Mutational analysis of a nanobody designed against a Caballeronia DNA ligase

The target was a DNA ligase from an unclassified Caballeronia, or possibly one domain of it, with the sequence: MLLSLEAADLMHGIPAPGPFSREGWIFEVKYDGYRALVRKVGSSVDLISRNGKSLNEHFPEVVAAVADIPGSFSWDAELTVDDGTGRTSLERLQRRTRSRHPLSLHAAATEDPARIYVFDMLAWGHHDMRRMRLFDRKAMLRESFADTMVIVYVDGIEEQGELAFERAARFNLEGVMAKRLKAPYSAGYTRDWLNVKNPNYGRATAPINWRPASAENENEASGTLPARLNRRSLP

The starting nanobody, numbered sequentially rather than by an antibody scheme, was: EVKLVESGGGLVQPGGSLRLSCAASGSGADMSIMGWYRQTPGKQRDLVADIFKSGITLYGDSVKGRFTISRDNTKNTVYLQMNSLKPEDTAVYYCYGLNRRRGMYWGQGTQVTVSS

The two are predicted to dock like this:
Amino acid sequence: MLLSLEAADLMHGIPAPGPFSREGWIFEVKYDGYRALVRKVGSSVDLISRNGKSLNEHFPEVVAAVADIPGSFSWDAELTVDDGTGRTSLERLQRRTRSRHPLSLHAAATEDPARIYVFDMLAWGHHDMRRMRLFDRKAMLRESFADTMVIVYVDGIEEQGELAFERAARFNLEGVMAKRLKAPYSAGYTRDWLNVKNPNYGRATAPINWRPASAENENEASGTLPARLNRRSLP
Amino acid sequence: EVKLVESGGGLVQPGGSLRLSCAASGSGADMSIMGWYRQTPGKQRDLVADIFKSGITLYGDSVKGRFTISRDNTKNTVYLQMNSLKPEDTAVYYCYGLNRRRGMYWGQGTQVTVSS
């Protein structure tokens, strides 16, 4: 029997006061889209929003891409639509969810193709991975699939959070998520994930292309939910 | 074409040990994940153990502490050391391998029978 995870099981970061570097932490580009819990059992795929609603009918190309990945699993991911400059666009993403007619859904998928950025794996087959260290969960995730046009692994920079932030800021990205490598996955808000926001996000006149980082060449919540600061983001 | 060949199954008394092997060969035999499932008649396949290329291992609850999975990446071979065997461990054991670019492959299965 496969583990059945739900939106309430998702982990959420809290704000950090600013960029930092620290051993035992990994720093990942924060993408601006919709949080998605991706469940696959055999060929059956569920894309579940932060609010527990199915995203399947709006994103058939993502469902199809996930269905082609071998195995059964549950992923934690960010669903995005990239604009013509290679940046994620919340506006284009929102247009995809406004389409209700079958013909307009197909046209939207063609014009504004979606992508998922996968940053964690919560289950592999029947195994609940949430008690494992982030370091191990990410290694298993990286080993479980190869990137496609639609499905992209989120890599990060270990320890060097200030460098990661500088790169995100240079490309006018939303910021970085700092994650404690030894932490388990826990539902709700946690000090093990810290959102390091780029204060200048959304001020640039022209976006710079950003791609997901590869390792090859390398804080306060005032009660506010983890936020997308602006309608733009990228790795 | 990828081929997975299991060996080491057989009949053993309760409390005994067996060692299963599974070698992957052919184009695409470099597996990111290898492991074992087992199936008793009339039941779905159950996870026995997985091992990732990095060496991270996962075990089914019923075998944890008694079975050890290991792999030799240079030989594309996975091993399952089964100790303290019980009649409930009687099943057909299937090797699998996942090549993250090419997909998942299954062996033909090997019978393990634990009987006094």

All structures and binding outcomes described here were predicted computationally, and none was measured.

The first candidate carried L58->S in CDR2, where the leucine had packed against target W124, H127, M132 and M140. Applied to the template (the best design so far, initially the starting nanobody), the mutation was predicted to disfavor binding and was not kept. Serine retained only the contact with target W124. The nanobody shifted, gaining hydrogen bonds through its Y37 and Q44 but losing some from its K53 and S54 to target E143. Serine was probably too small and polar to cover this largely hydrophobic patch.

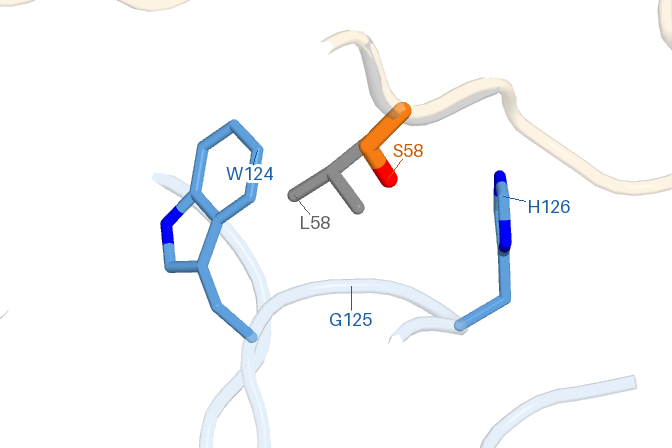
L58->S near target W124, G125 and H126, with the old binder laid onto the new pose (old side chain gray, new one orange, target residues blue). Dashes in these pictures mark polar contacts in a single prediction; the text follows the consensus of the predictions, so the two can differ.

The next candidate carried R100->W in CDR3. The arginine had packed against target E143 and F145 and hydrogen-bonded to the F145 backbone, while lying near the like-charged target R142. Engineered into the template, the mutation greatly loosened predicted binding and was discarded. No reliable pose was obtained. Any relief of charge repulsion was apparently outweighed by the loss of arginine or the bulk of tryptophan.

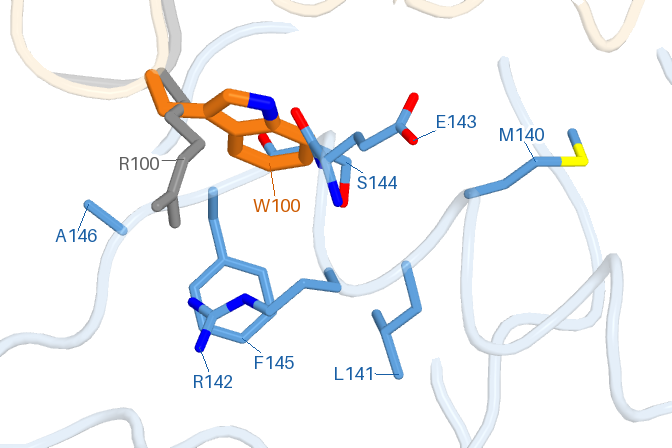
R100->W laid onto the earlier pose, beside target residues M140 to A146.

The mutation M104->D replaced a CDR3 methionine that had only grazed target P70 and G71. Here predicted binding improved, and the candidate became the template. The aspartate packed against target P70 without forming a salt bridge or hydrogen bond to the target. A short, charged side chain may have suited this peripheral position better than a long, nonpolar one.

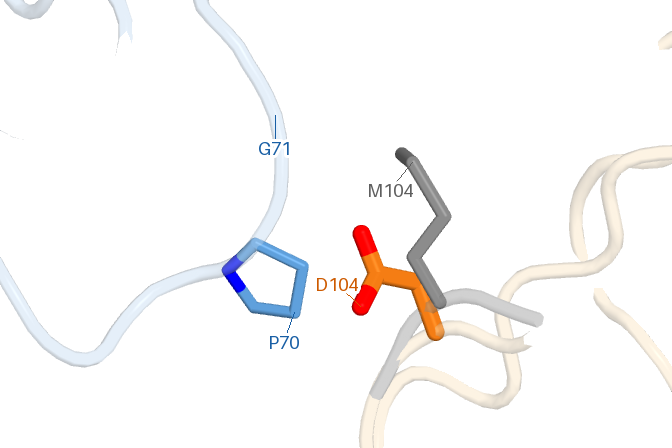
M104->D beside target P70 and G71.

R100->P was considered next. In the new template, the arginine kept its earlier contacts and also shared a backbone-to-backbone hydrogen bond with target A146. Relative to the template, predicted affinity was greatly lowered, and the mutation was dropped. The nanobody could not be placed with confidence. Proline lacks an amide hydrogen and restricts loop shape, although the similar result with tryptophan suggested that losing arginine was itself costly.

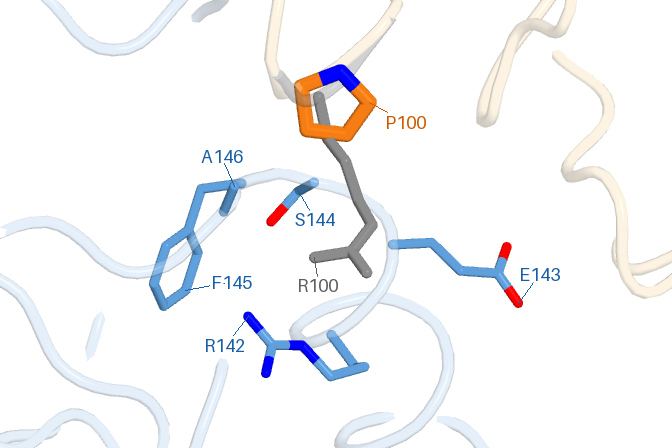
R100->P laid onto the earlier pose, beside target residues R142 to A146.

The pair I56->M + R100->W altered a CDR2 isoleucine that had rested on target D136 and M140, together with the arginine that engaged target E143, F145 and A146. The combination markedly worsened modelled binding and was not retained. No dependable complex emerged. Because R100->W alone had behaved similarly, the effect of methionine at binder position 56 could not be judged.

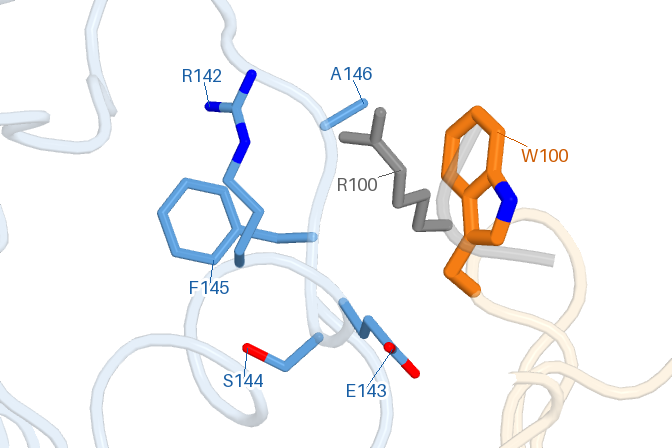
R100->W from the paired mutation, beside target residues R142 to A146.

In CDR2, D50->N replaced an aspartate that had hydrogen-bonded to target W124. Applied to the template, it was predicted to favor binding, and it was carried forward alongside M104->D. Asparagine preserved the hydrogen bond, while binder R101 lost its contact with target A146. The gain thus came without a new contact. A neutral amide plausibly cost less to bury beside tryptophan than a carboxylate did.

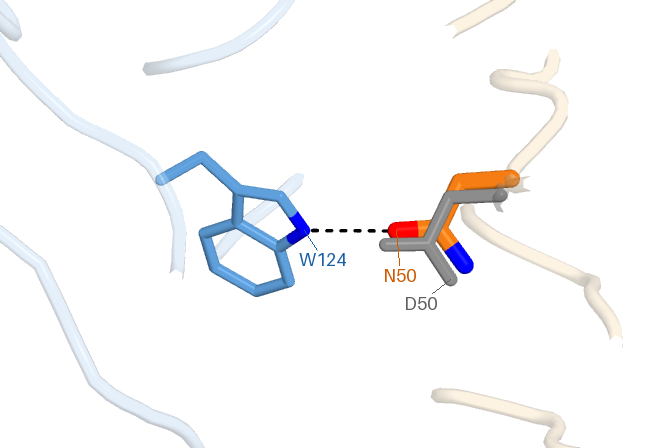
D50->N beside target W124.

R100->W was then tested in the background containing N50 and D104, where the arginine still contacted target E143, F145 and A146. Engineered into this template, the mutation sharply loosened computed binding and was rejected. Again there was no credible pose, suggesting that the change in CDR2 had not made a rigid aromatic group any more acceptable in place of the arginine.

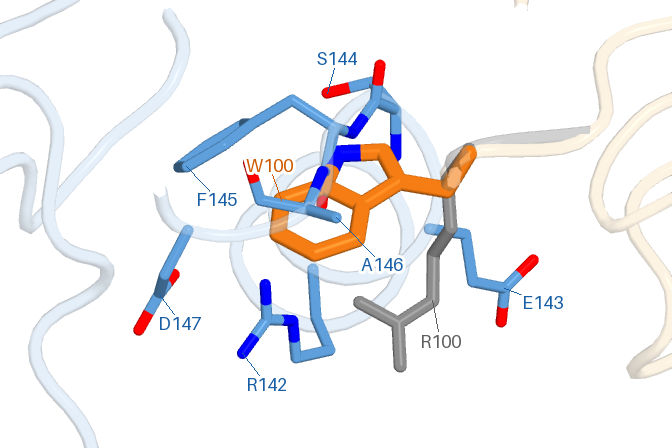
R100->W laid onto the earlier pose, beside target residues R142 to D147.

The mutation L98->A shortened a CDR3 leucine that had packed against target P70 and S144. In this case predicted binding worsened, and the template was unchanged. Alanine only brushed target P70, and the backbone hydrogen bond between binder R100 and target A146 disappeared. A methyl group probably lacked the reach to fill the site and steady the neighboring loop.

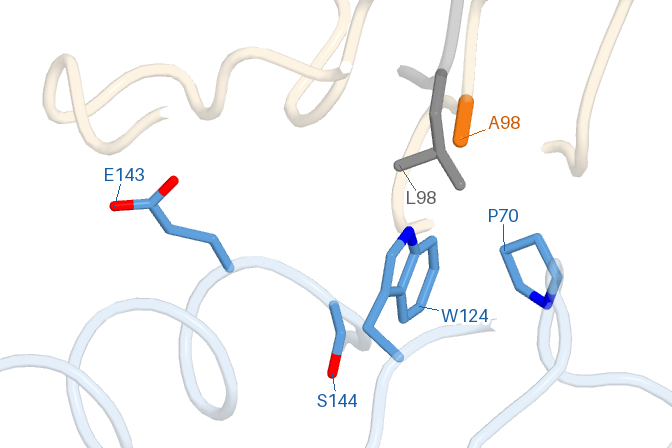
L98->A near target P70, W124, E143 and S144.

L98->F was considered at the same position, replacing the leucine that lay on target P70 and S144. Predicted affinity fell far below that of the template, so leucine stayed. Phenylalanine touched the same residues, and binder R100 and R101 gained contacts with target A146, with R100 also bonding to the target R142 backbone. However, binder I33 lost target S144, and binder D104 lost target P70. The rigid ring may have displaced its neighbors, at a cost that the added contacts did not repay.

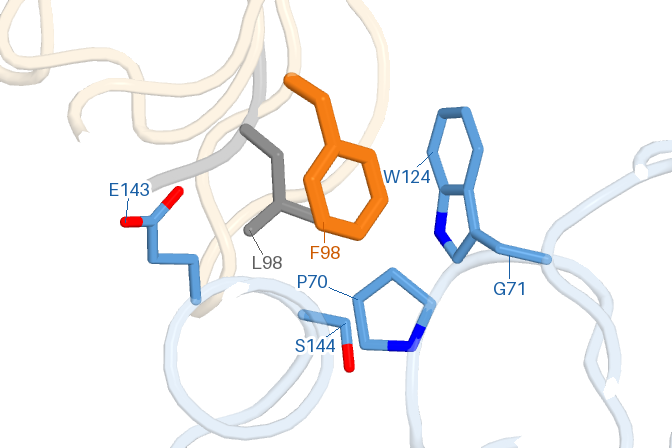
L98->F near target P70, G71, W124, E143 and S144.

The next candidate carried K53->R in CDR2, where the lysine had hydrogen-bonded through its backbone to target E143. The mutation left expected binding essentially alone and was not adopted. Arginine made the same bond, as might be anticipated for a main-chain interaction and an exchange that conserved charge.

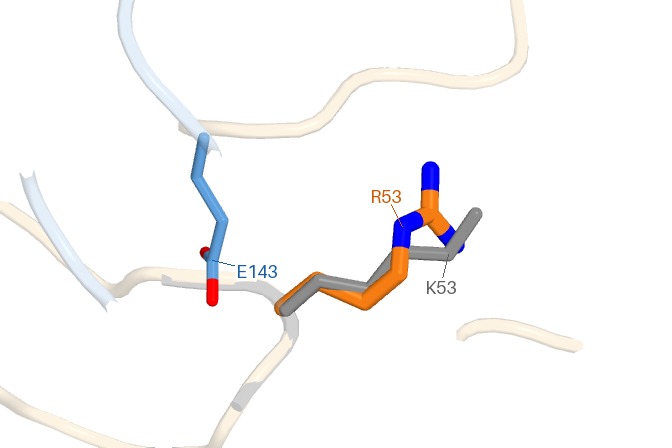
K53->R beside target E143.

The pair S54->N + D104->F changed a CDR2 serine that had bonded to target E143 through both backbone and side chain, and the CDR3 aspartate that touched target P70. Applied to the template, the pair strongly disfavored predicted binding and was discarded. The binding pose became uncertain. Disrupted hydrogen bonding at target E143 or crowding near target P70 could have been responsible, but neither mutation was tested alone.

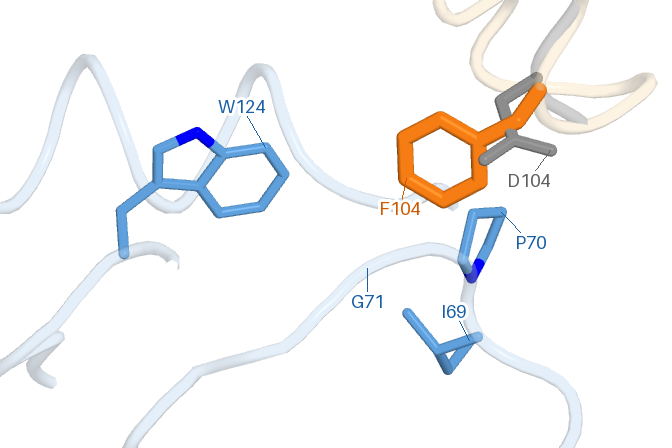
D104->F laid onto the earlier pose, near target I69, P70, G71 and W124.

The pair M34->W + L98->R changed a CDR1 methionine with no consistent target contact and the leucine that packed against target P70 and S144. Engineered into the template, the mutations tightened predicted binding, and both were carried forward. Binder R98 packed against target P70, W124 and S144 and hydrogen-bonded to the backbones of P70 and S144, whereas binder W34 made no persistent contact. Arginine plausibly supplied leucine-like packing through its flexible stem while adding donors for backbone carbonyls. An indirect contribution from tryptophan remained possible, so the gain could be assigned only to the pair.

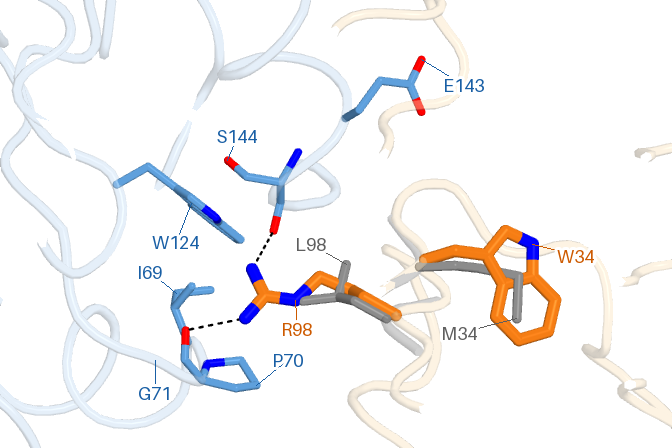
M34->W + L98->R, shown with target I69, P70, G71, W124, E143 and S144.

In L58->V + R98->Y, the replaced leucine had covered target W124, H127 and M140, and the arginine had bridged target P70, W124 and S144. Here computed binding worsened greatly, and neither mutation was kept. Valine no longer reached target M140. Tyrosine lay against target P70, S144 and F145 but lost W124 and the backbone hydrogen bonds. Either change could have contributed, since a shorter residue at binder position 58 and an aromatic one at 98 had each been unfavorable before.

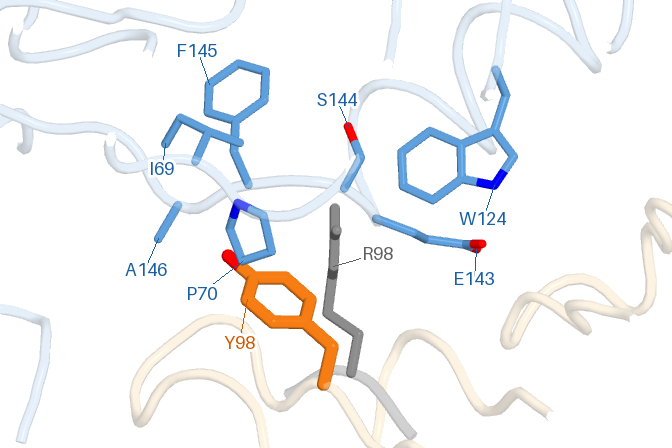
R98->Y near target I69, P70, W124 and E143 to A146.

R98->K + R100->N was considered next. Binder R98 had bonded to the backbones of target P70 and S144, while R100 in this template packed against target E143 and F145, near R142, without its earlier hydrogen bonds. Relative to the template, modelled affinity was much lower, and both arginines were retained. Lysine kept the bond to target P70 and touched W124 and S144, but lost the S144 bond. Asparagine touched only target F145. Lysine may have been unable to span both backbone sites, and asparagine may have been too short, but their effects were not separated.

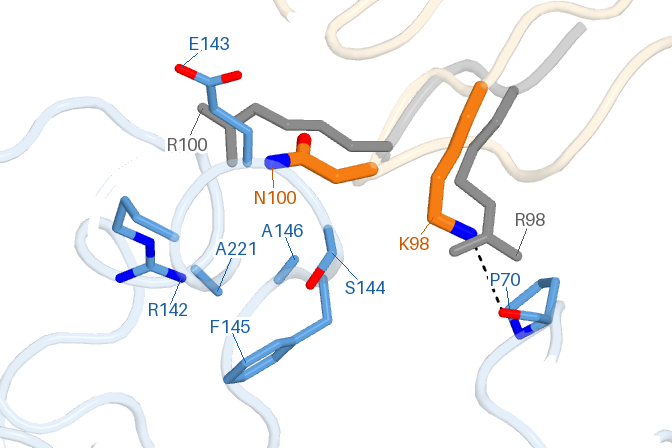
R98->K + R100->N near target P70 and R142 to A146.

The mutation F52->L removed a CDR2 ring that had packed against target W124, M140 and E143. It left predicted binding about where it was, and phenylalanine remained in the template. Leucine contacted target A139, M140 and E143. Binder I33, Q44 and L47 gained contacts with target E143, H126 and H127, respectively, while binder I56 lost target M140 and binder L58 lost target W124. These gains and losses appeared to balance.

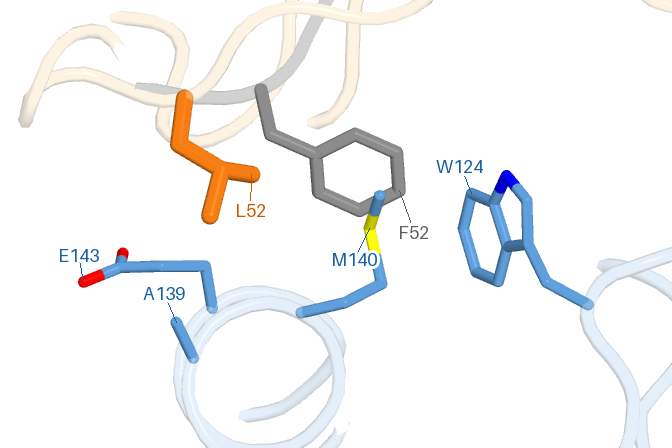
F52->L near target W124, A139, M140 and E143.

N50->W replaced the CDR2 asparagine that had hydrogen-bonded to target W124. Applied to the template, it was predicted to disfavor binding strongly and was rejected. The new tryptophan lay against target W124, M129, M132 and M140, but the hydrogen bond was lost and the nanobody shifted. Despite some gains elsewhere, binder I33 and F52 both lost target W124, and binder I56 lost target D136. The large ring probably made its contacts at the expense of the surrounding fit.

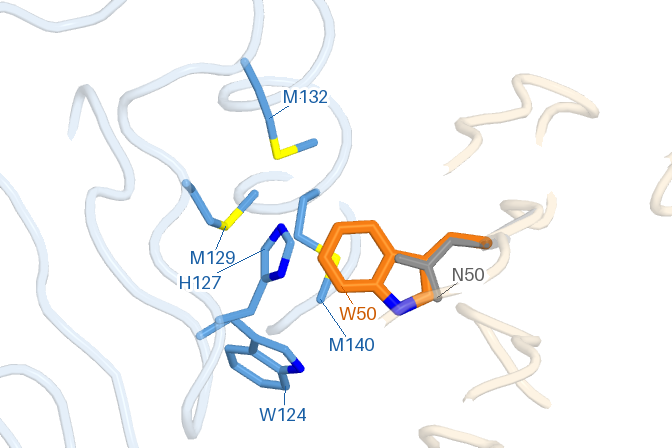
N50->W near target W124, H127, M129, M132 and M140, with the old binder laid onto the new pose.

I33->N replaced a CDR1 isoleucine that had packed against target W124 and S144. Engineered into the template, the mutation greatly loosened expected binding and was not kept. No trustworthy pose was found, so new contacts could not be assessed. A polar amide was presumably a poor substitute for a branched hydrocarbon against the target tryptophan.

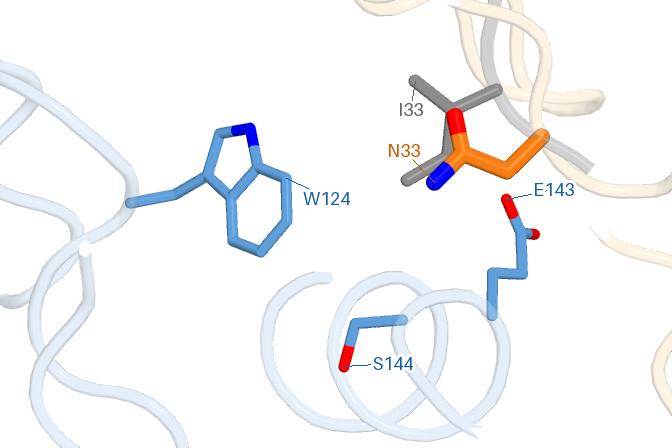
I33->N near target W124, E143 and S144.

The best design overall carried M34->W + D50->N + L98->R + M104->D. It had a confidently modelled interface and was predicted to bind far better than the starting nanobody. Its sequence was: EVKLVESGGGLVQPGGSLRLSCAASGSGADMSIWGWYRQTPGKQRDLVANIFKSGITLYGDSVKGRFTISRDNTKNTVYLQMNSLKPEDTAVYYCYGRNRRRGDYWGQGTQVTVSS

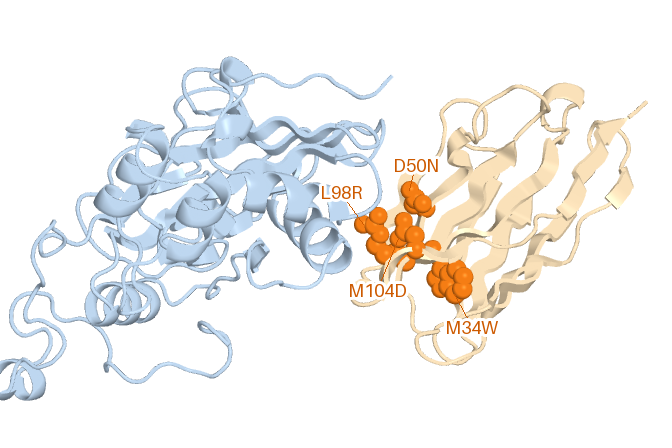
The final complex, with the target pale blue, the binder pale orange and side chains that differ from the start shown as orange spheres.

Taken together, the predictions favored hydrophobic coverage of target W124 and M140 by binder I33, F52, I56 and L58, with leucine tolerated at position 52. Within this patch, binder position 50 was best served by a small, neutral hydrogen-bonding residue. Binder S32 bonded to the backbone of target E143, although its importance was not tested. In CDR3, the predictions favored arginine at 98, introduced with W34, to bridge the backbones of target P70 and S144. They also favored arginine at 100 against target E143 and F145, despite the nearby positive charge, and aspartate at 104 beside target P70. They argued against polar replacements at binder positions 33 and 58, truncation at 98, proline at 100, and aromatic side chains at 50, 98 or 100, even where these added contacts.